# A helical minibinder against acylphosphatase

A phenylalanine stands on a helix of this acylphosphatase from Bacteroidia, with an arginine on one side and a second phenylalanine on the other. A glycine-containing loop, a proline-rich loop and an arginine on a strand lie nearby. The binder is a helical protein of 92 residues. Every complex described here is a computer model, and every outcome is a prediction drawn from such models, with nothing measured.

Target sequence: MIQNEIKVTGRVQGVGFRFFTEHNAKLLNIKGWVKNTRDGGVLAIAQGSSENMKLFLEKLRTGPPLSRVDKLDVVRNNVLEEFSNFRIEF

Starting binder: MSIEELEKELRELQVEYIEMLKSGKASNEELKEIKKKILDVYVKIARYLDKERGKNKEAEEESDRFADKFWEFMGAGSQGDYERAERIVRGE

Predicted complex (target, then binder):
């Protein structure tokens, strides 16, 4: 099990990105959370298997229709807390 | 095709998809096919709403709500939660 902090930059707010992220996280058994940031981006914390994390990141790189993902910054960090679900933070 | 006709088509497809989930008899290929049709119609509506975003704050909020509700619907459907999917469609 690994954990990534993921920052998505681009045209990513107002296009259903958070629900798209939650949808794909649940399909891939990824735990954590996602939120909009004040700078217009999306921030996620994701925990899961290495293989499912790779697939999850590919989904976020694509994004939902009408999004434009300019940058996907991924930082591996230590798992200090295991999440039990994936949820949207507001 | 007008925006009103597209919205009607989307709702009809969403209802059809919900009925397929309820029946439990639709194949995986049939479910994939209807989801693709739903997505195609959604994109047309979303593009229309996206063009309206620059006109005022209300148009921006409508576009955002439409996108959020749509992807919430897709998530519910993929989990087999047809009751939640139906509630989302009725709330429009």

That first phenylalanine is the target's Phe19, and binder helix 3 meets it with Asp68, Trp71 and Glu72. Binder helix 2 runs past the target's Pro65, Leu66 and Arg11. Each variant is compared with its parent, the best design up to that point, and mutations always refer to the binder.

## The Arg11 edge and the aromatic centre

The variant D50Y has a strongly negative predicted effect. In the parent, Asp50 on helix 2 forms a salt bridge with the target's Arg11. Tyrosine removes the charge and adds a bulky ring, and the variant has no reliable docked arrangement. Losing the ion pair is a plausible cause, though crowding could contribute.

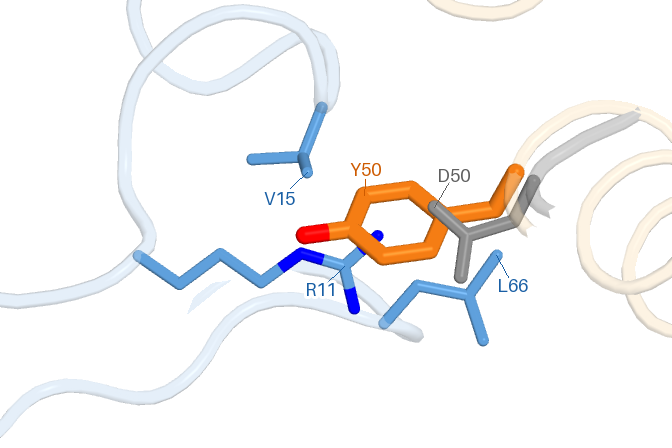
D50Y, laid onto the parent's pose near target Arg11, Val15 and Leu66, with the old side chain gray, the new one orange and target residues blue. Only one of the repeated predictions is pictured each time, with dashes for its possible hydrogen bonds; some don't hold up in repeat predictions, and the text doesn't count them.

Combining D50K with W71M gives a variant far inferior by the score. Lysine puts a positive charge where the partner of target Arg11 was. Methionine replaces the broad ring with which Trp71 covers the target's Phe19, Phe20, Pro64 and Pro65. Either change might explain why the binder finds no convincing placement.

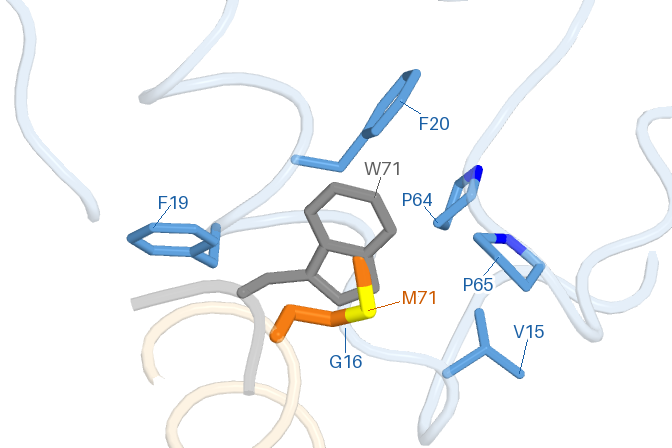
W71M with target Val15, Gly16, Phe19, Phe20, Pro64 and Pro65.

## Helix 3 along the Phe19 face

For D64L with S78I, the predicted effect is sharply negative. The parent's Asp64 rests against target Gly14, while Ser78, further along helix 3, only grazes target His23 and Leu27. Both become branched hydrocarbons, and the modelled binding mode turns uncertain. These spots may favour small polar groups, but the two mutations cannot be separated.

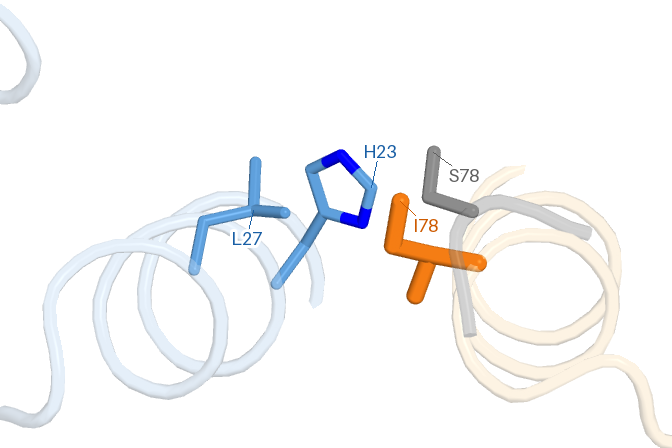
S78I beside target His23 and Leu27.

The triple mutation V43Y, W71Y and E72D is much inferior by the score. It enlarges the helix 2 valine that touches target Pro65, shrinks the central aromatic ring, and shortens the side chain lying on target Phe19. No dependable complex emerges, so it is unclear which change disturbs the fit most.

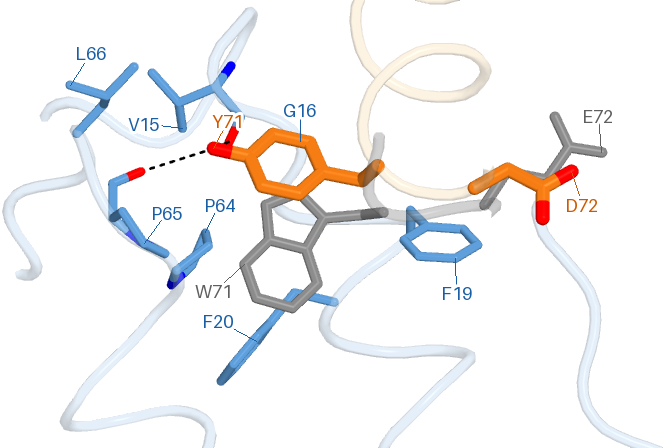
W71Y and E72D near target Phe19, Phe20, Pro64 and Pro65.

With E72Y and Q79Y together, the predicted effect is large and negative. Glu72 had lain against target Phe19, and Gln79 had brushed target Lys26. Tyrosine can in principle pair well with either an aromatic ring or a lysine, yet the model cannot place this variant with confidence. One or both rings may be too bulky here.

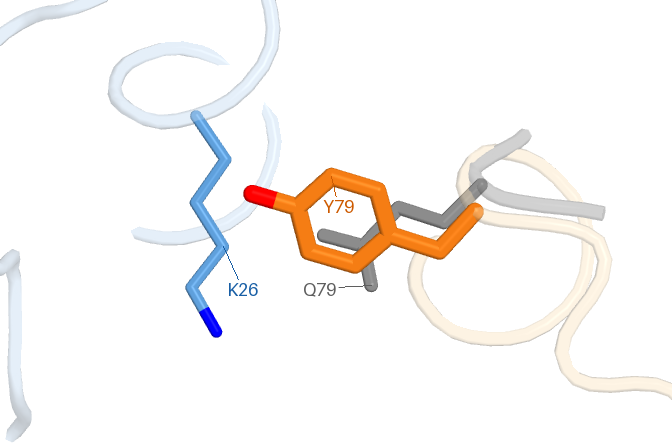
Q79Y, laid onto the parent's pose beside target Lys26.

The variant carrying L39E, L49K and E72M is superior by the score and becomes the parent. On helix 2, position 39 gives up a faint touch on target Pro65, and position 49 has no lasting target contact before or after. Met72 lies on target Phe19 as the glutamate did. A flexible, nonpolar side chain should suit that ring better than a carboxylate, but the gain belongs to the three mutations jointly.

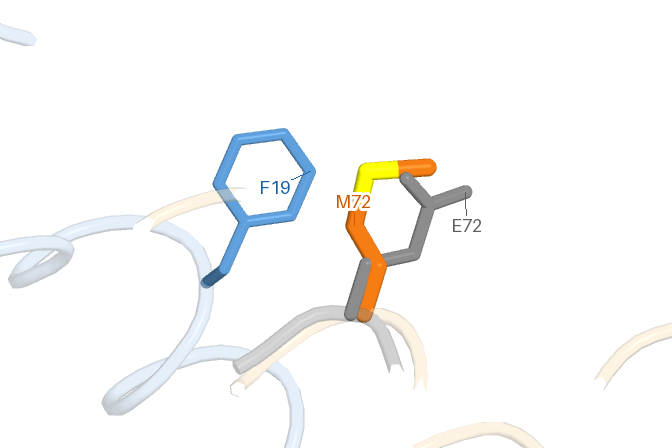
E72M beside target Phe19.

Introducing D68V, W71T and M72Y has a heavily negative predicted effect. All three parent residues contact target Phe19, and Trp71 now reaches target His23 as well as Phe20 and the two prolines. Threonine cannot span that surface, and its neighbours change shape at the same time. The lack of a credible docking mode probably reflects the remodelling of this whole cluster.

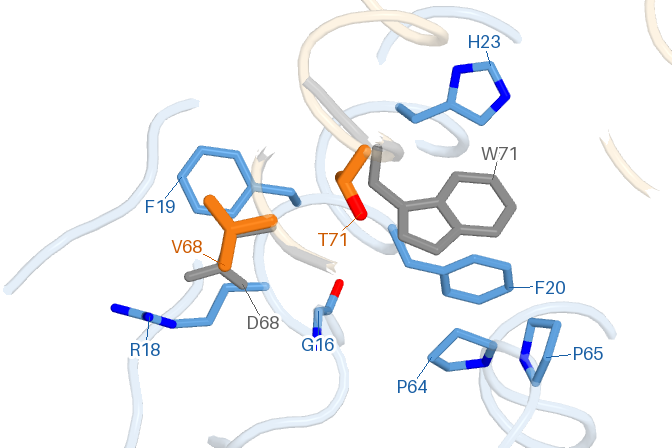
W71T and D68V, laid onto the parent's pose near target Arg18, Phe19, Phe20, His23 and Pro65.

## The His23 side and the charged flanks

M74Q is plainly inferior by the score. Methionine and glutamine alike make only glancing contact with target His23. Elsewhere, the binder's Ser78 gains a hydrogen bond to that histidine, while Asp50 loses its contact with target Leu66. The methionine may help support the binder's own helices, which would let a polar replacement disturb distant contacts.

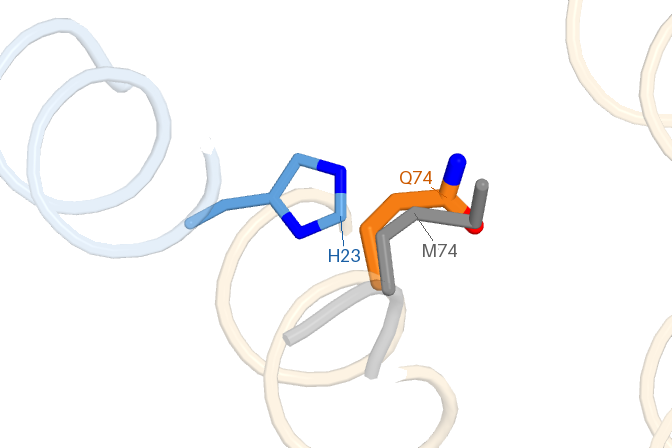
M74Q beside target His23.

The charge reversal D68K has a strongly negative predicted effect. Asp68 sits against target Phe19 in the parent, and in the starting design it also formed a salt bridge with target Arg18. A lysine would bring like charges together there, a likely reason that no well-defined complex results.

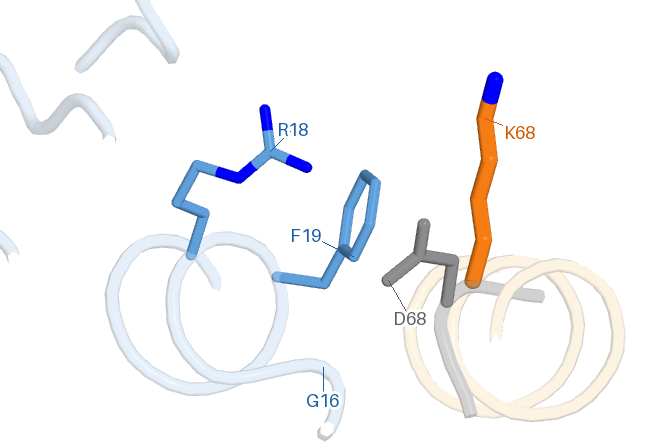
D68K with target Gly16, Arg18 and Phe19.

By the score, G75H is far inferior to the parent. Gly75 on helix 3 just meets target His23, and with histidine in its place the binder's position becomes uncertain. Glycine is usually a poor helix former, but here its lack of a side chain may be what lets the two helices approach.

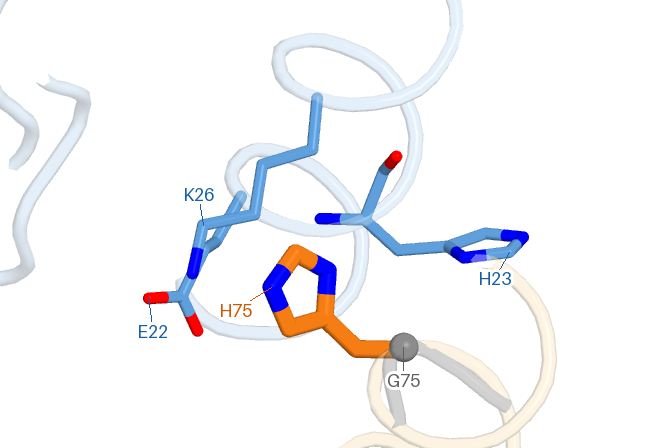
G75H, laid onto the parent's pose near target Glu22, His23 and Lys26.

For R53L, the predicted effect is steeply negative. Arg53 on helix 2 lies close to the target's Arg11, an apparently repulsive pairing, yet leucine leaves the binder without a trustworthy placement. The listed target contact does not explain this. The arginine might help position nearby acidic side chains of the binder, such as Asp50.

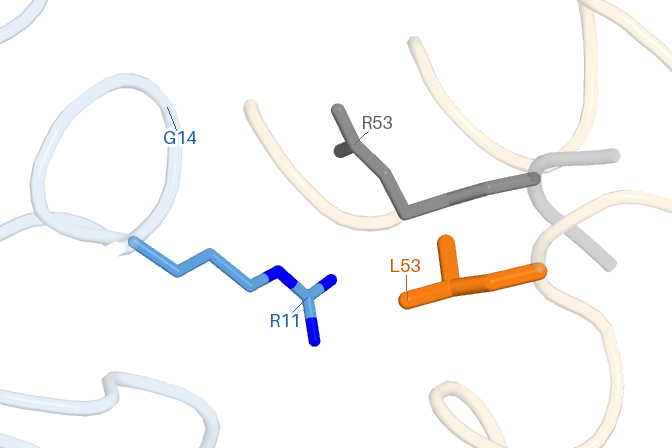
R53L near target Arg11 and Gly14.

Q79A is about level with the parent by the score and is not carried forward. Alanine drops the glutamine's light contact with target Lys26, while the binder's Ser78 picks up a hydrogen bond to target His23. The glutamine seems to contribute little in this parent, or the new bond makes up for it.

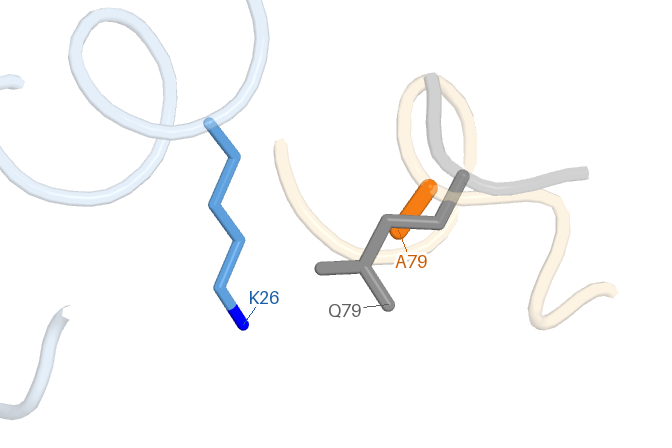
Q79A beside target Lys26.

## The outer helices and the rim of the site

The predicted effect of E19K is positive, and this variant becomes the parent. The binder's position 19 is on helix 1 and makes no steady contact with the target as either glutamate or lysine. Direct contacts therefore do not account for the gain, which may come from altered charge balance within the binder.

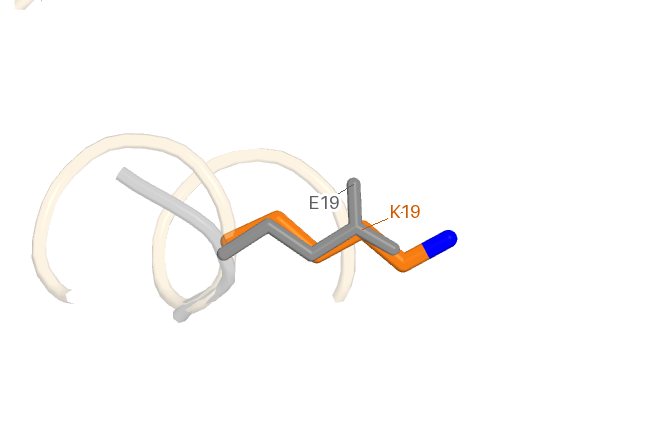
E19K, with no target residue close enough to be drawn.

M72V proves far inferior by the score. Valine still touches target Phe19, but the binder's Asp68 loses the salt bridge it makes with target Arg18 in this parent, and Trp71 loses target Gly16 and Pro65. A short, β-branched residue has less reach and fits helices less well than methionine. It probably shifts helix 3 enough to loosen its neighbours' contacts.

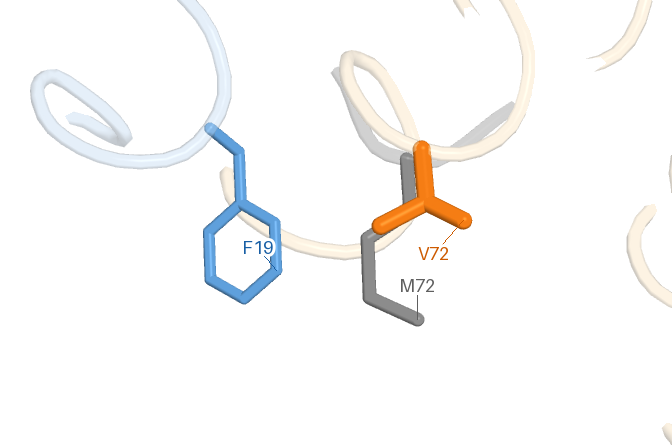
M72V beside target Phe19.

Pairing D40K with M74Q has a large negative predicted effect. Position 40 on helix 2 stays clear of the target with either charge, and position 74 keeps its marginal touch on target His23. These contacts offer no explanation, although M74Q was already unfavourable in the previous parent.

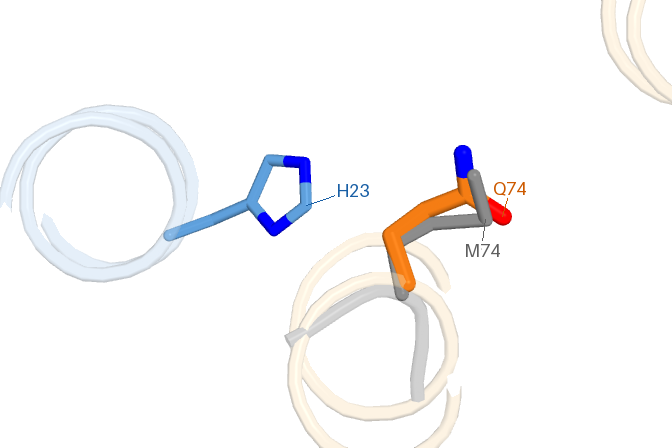
M74Q, from the variant that also carries D40K, beside target His23.

M74Q alone, made in the current parent, is also far inferior by the score. It is thus enough to cause a large drop without D40K. The glutamine actually lies more fully against target His23 than the methionine does, so added contact is no guarantee of improvement. A structural role for Met74 remains a reasonable inference.

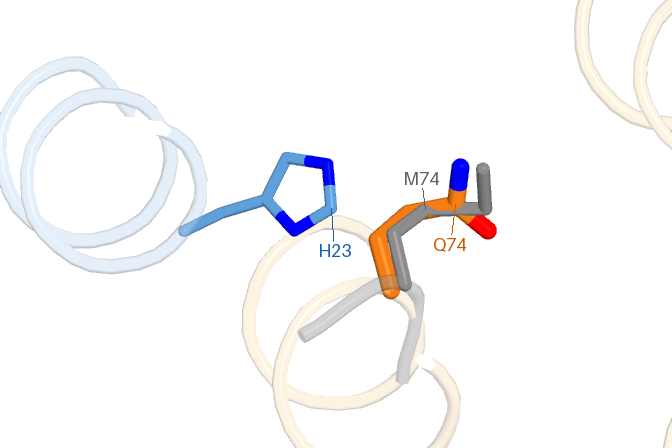
M74Q as a single mutation, beside target His23.

R53N brings a strongly negative predicted effect. Like leucine, asparagine removes the positive charge next to target Arg11, and again the model settles on no clear binding mode. Since a polar and a nonpolar replacement both fare badly, the length or charge of arginine appears to matter, for reasons the target contacts do not reveal.

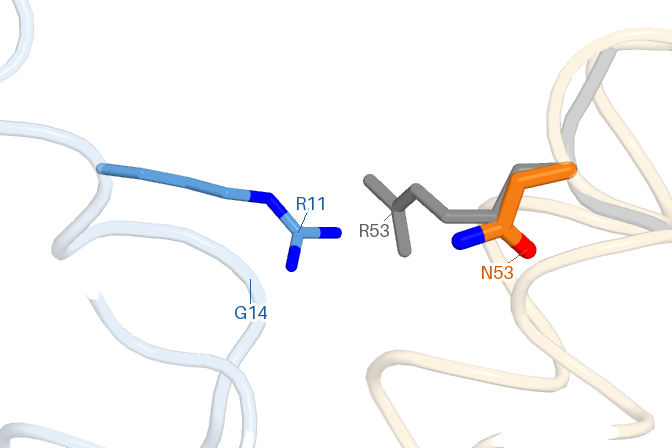
R53N, laid onto the parent's pose near target Arg11 and Gly14.

The double mutation M72Q and Q79N is much inferior by the score. Gln72 keeps the contact with target Phe19 but offers a polar amide in place of a thioether. Asn79 only skims target Lys26, against which Gln79 rests in this parent. The earlier tolerance of alanine at 79 points suspicion toward position 72, though this variant does not isolate it.

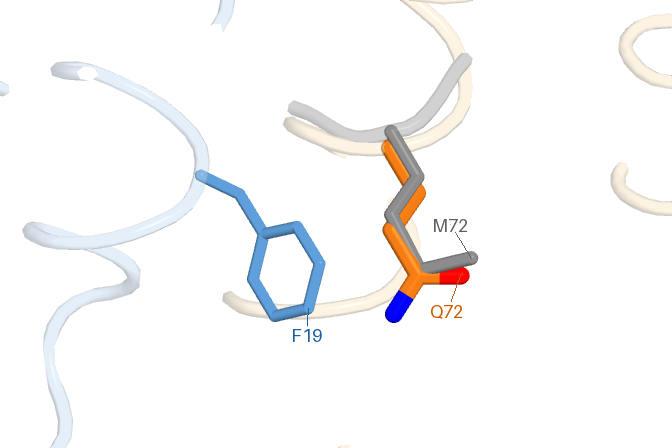
M72Q beside target Phe19.

For Y82F with E86L, the predicted effect is positive, and both mutations are kept. The two positions lie on helix 4, with no steady target contact before or after. Each becomes more hydrophobic, which might improve packing within the binder, but the interface itself does not explain the gain.

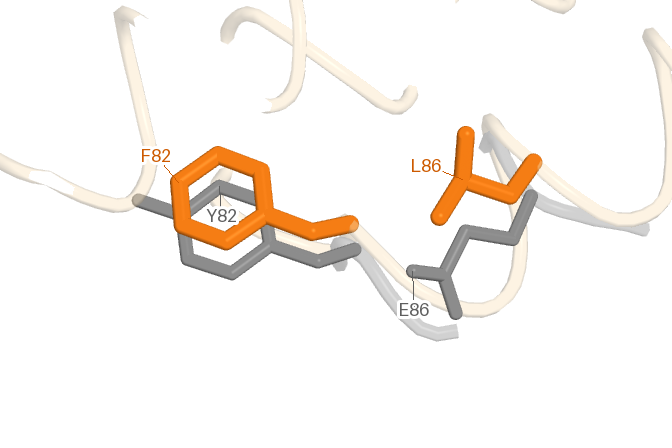
Y82F and E86L, with no target residue close enough to be drawn.

## The assembled interface

This variant is the best design overall. It carries E19K, L39E, L49K, E72M, Y82F and E86L, is far superior to the start by the score, and has a confidently modelled interface.

Final binder: MSIEELEKELRELQVEYIKMLKSGKASNEELKEIKKKIEDVYVKIARYKDKERGKNKEAEEESDRFADKFWMFMGAGSQGDFERALRIVRGE

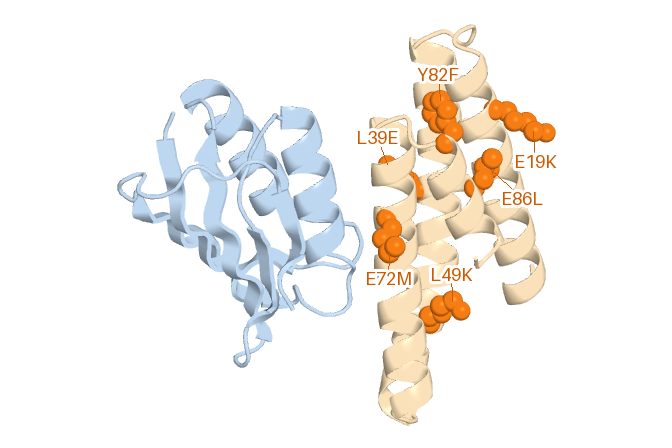
The whole final complex, with the target pale blue, the binder pale orange and the side chains that differ from the start as orange spheres.

The predictions favour a broad aromatic side chain at the centre of the site. The binder's Trp71 covers target Gly16, Phe19, Phe20, His23, Pro64 and Pro65, and every variant replacing it fares poorly, though always with other mutations present. Beside it, a long, flexible, nonpolar residue at 72 appears to suit target Phe19. Acidic residues at binder positions 50 and 68 pair with target Arg11 and Arg18.

Around this core, the binder's Tyr42 and Val43 meet target Pro65, Ala46 meets Leu66, and Asp64 and Ala67 meet Gly14 and Val15. At the rim, the binder's Ser78 hydrogen-bonds to target His23, and Gln79 contacts target Lys26 but seems less critical.

The models also favour keeping the binder's Arg53, Met74 and Gly75, although their target contacts look slight or even adverse. They disfavour tyrosine at 50, a positive charge at 68, valine at 72, glutamine at 74 and a bulky ring at 75. Of the retained mutations, only E72M directly contacts the target, so the predictions favour preserving the core contacts while refining the helices that support them.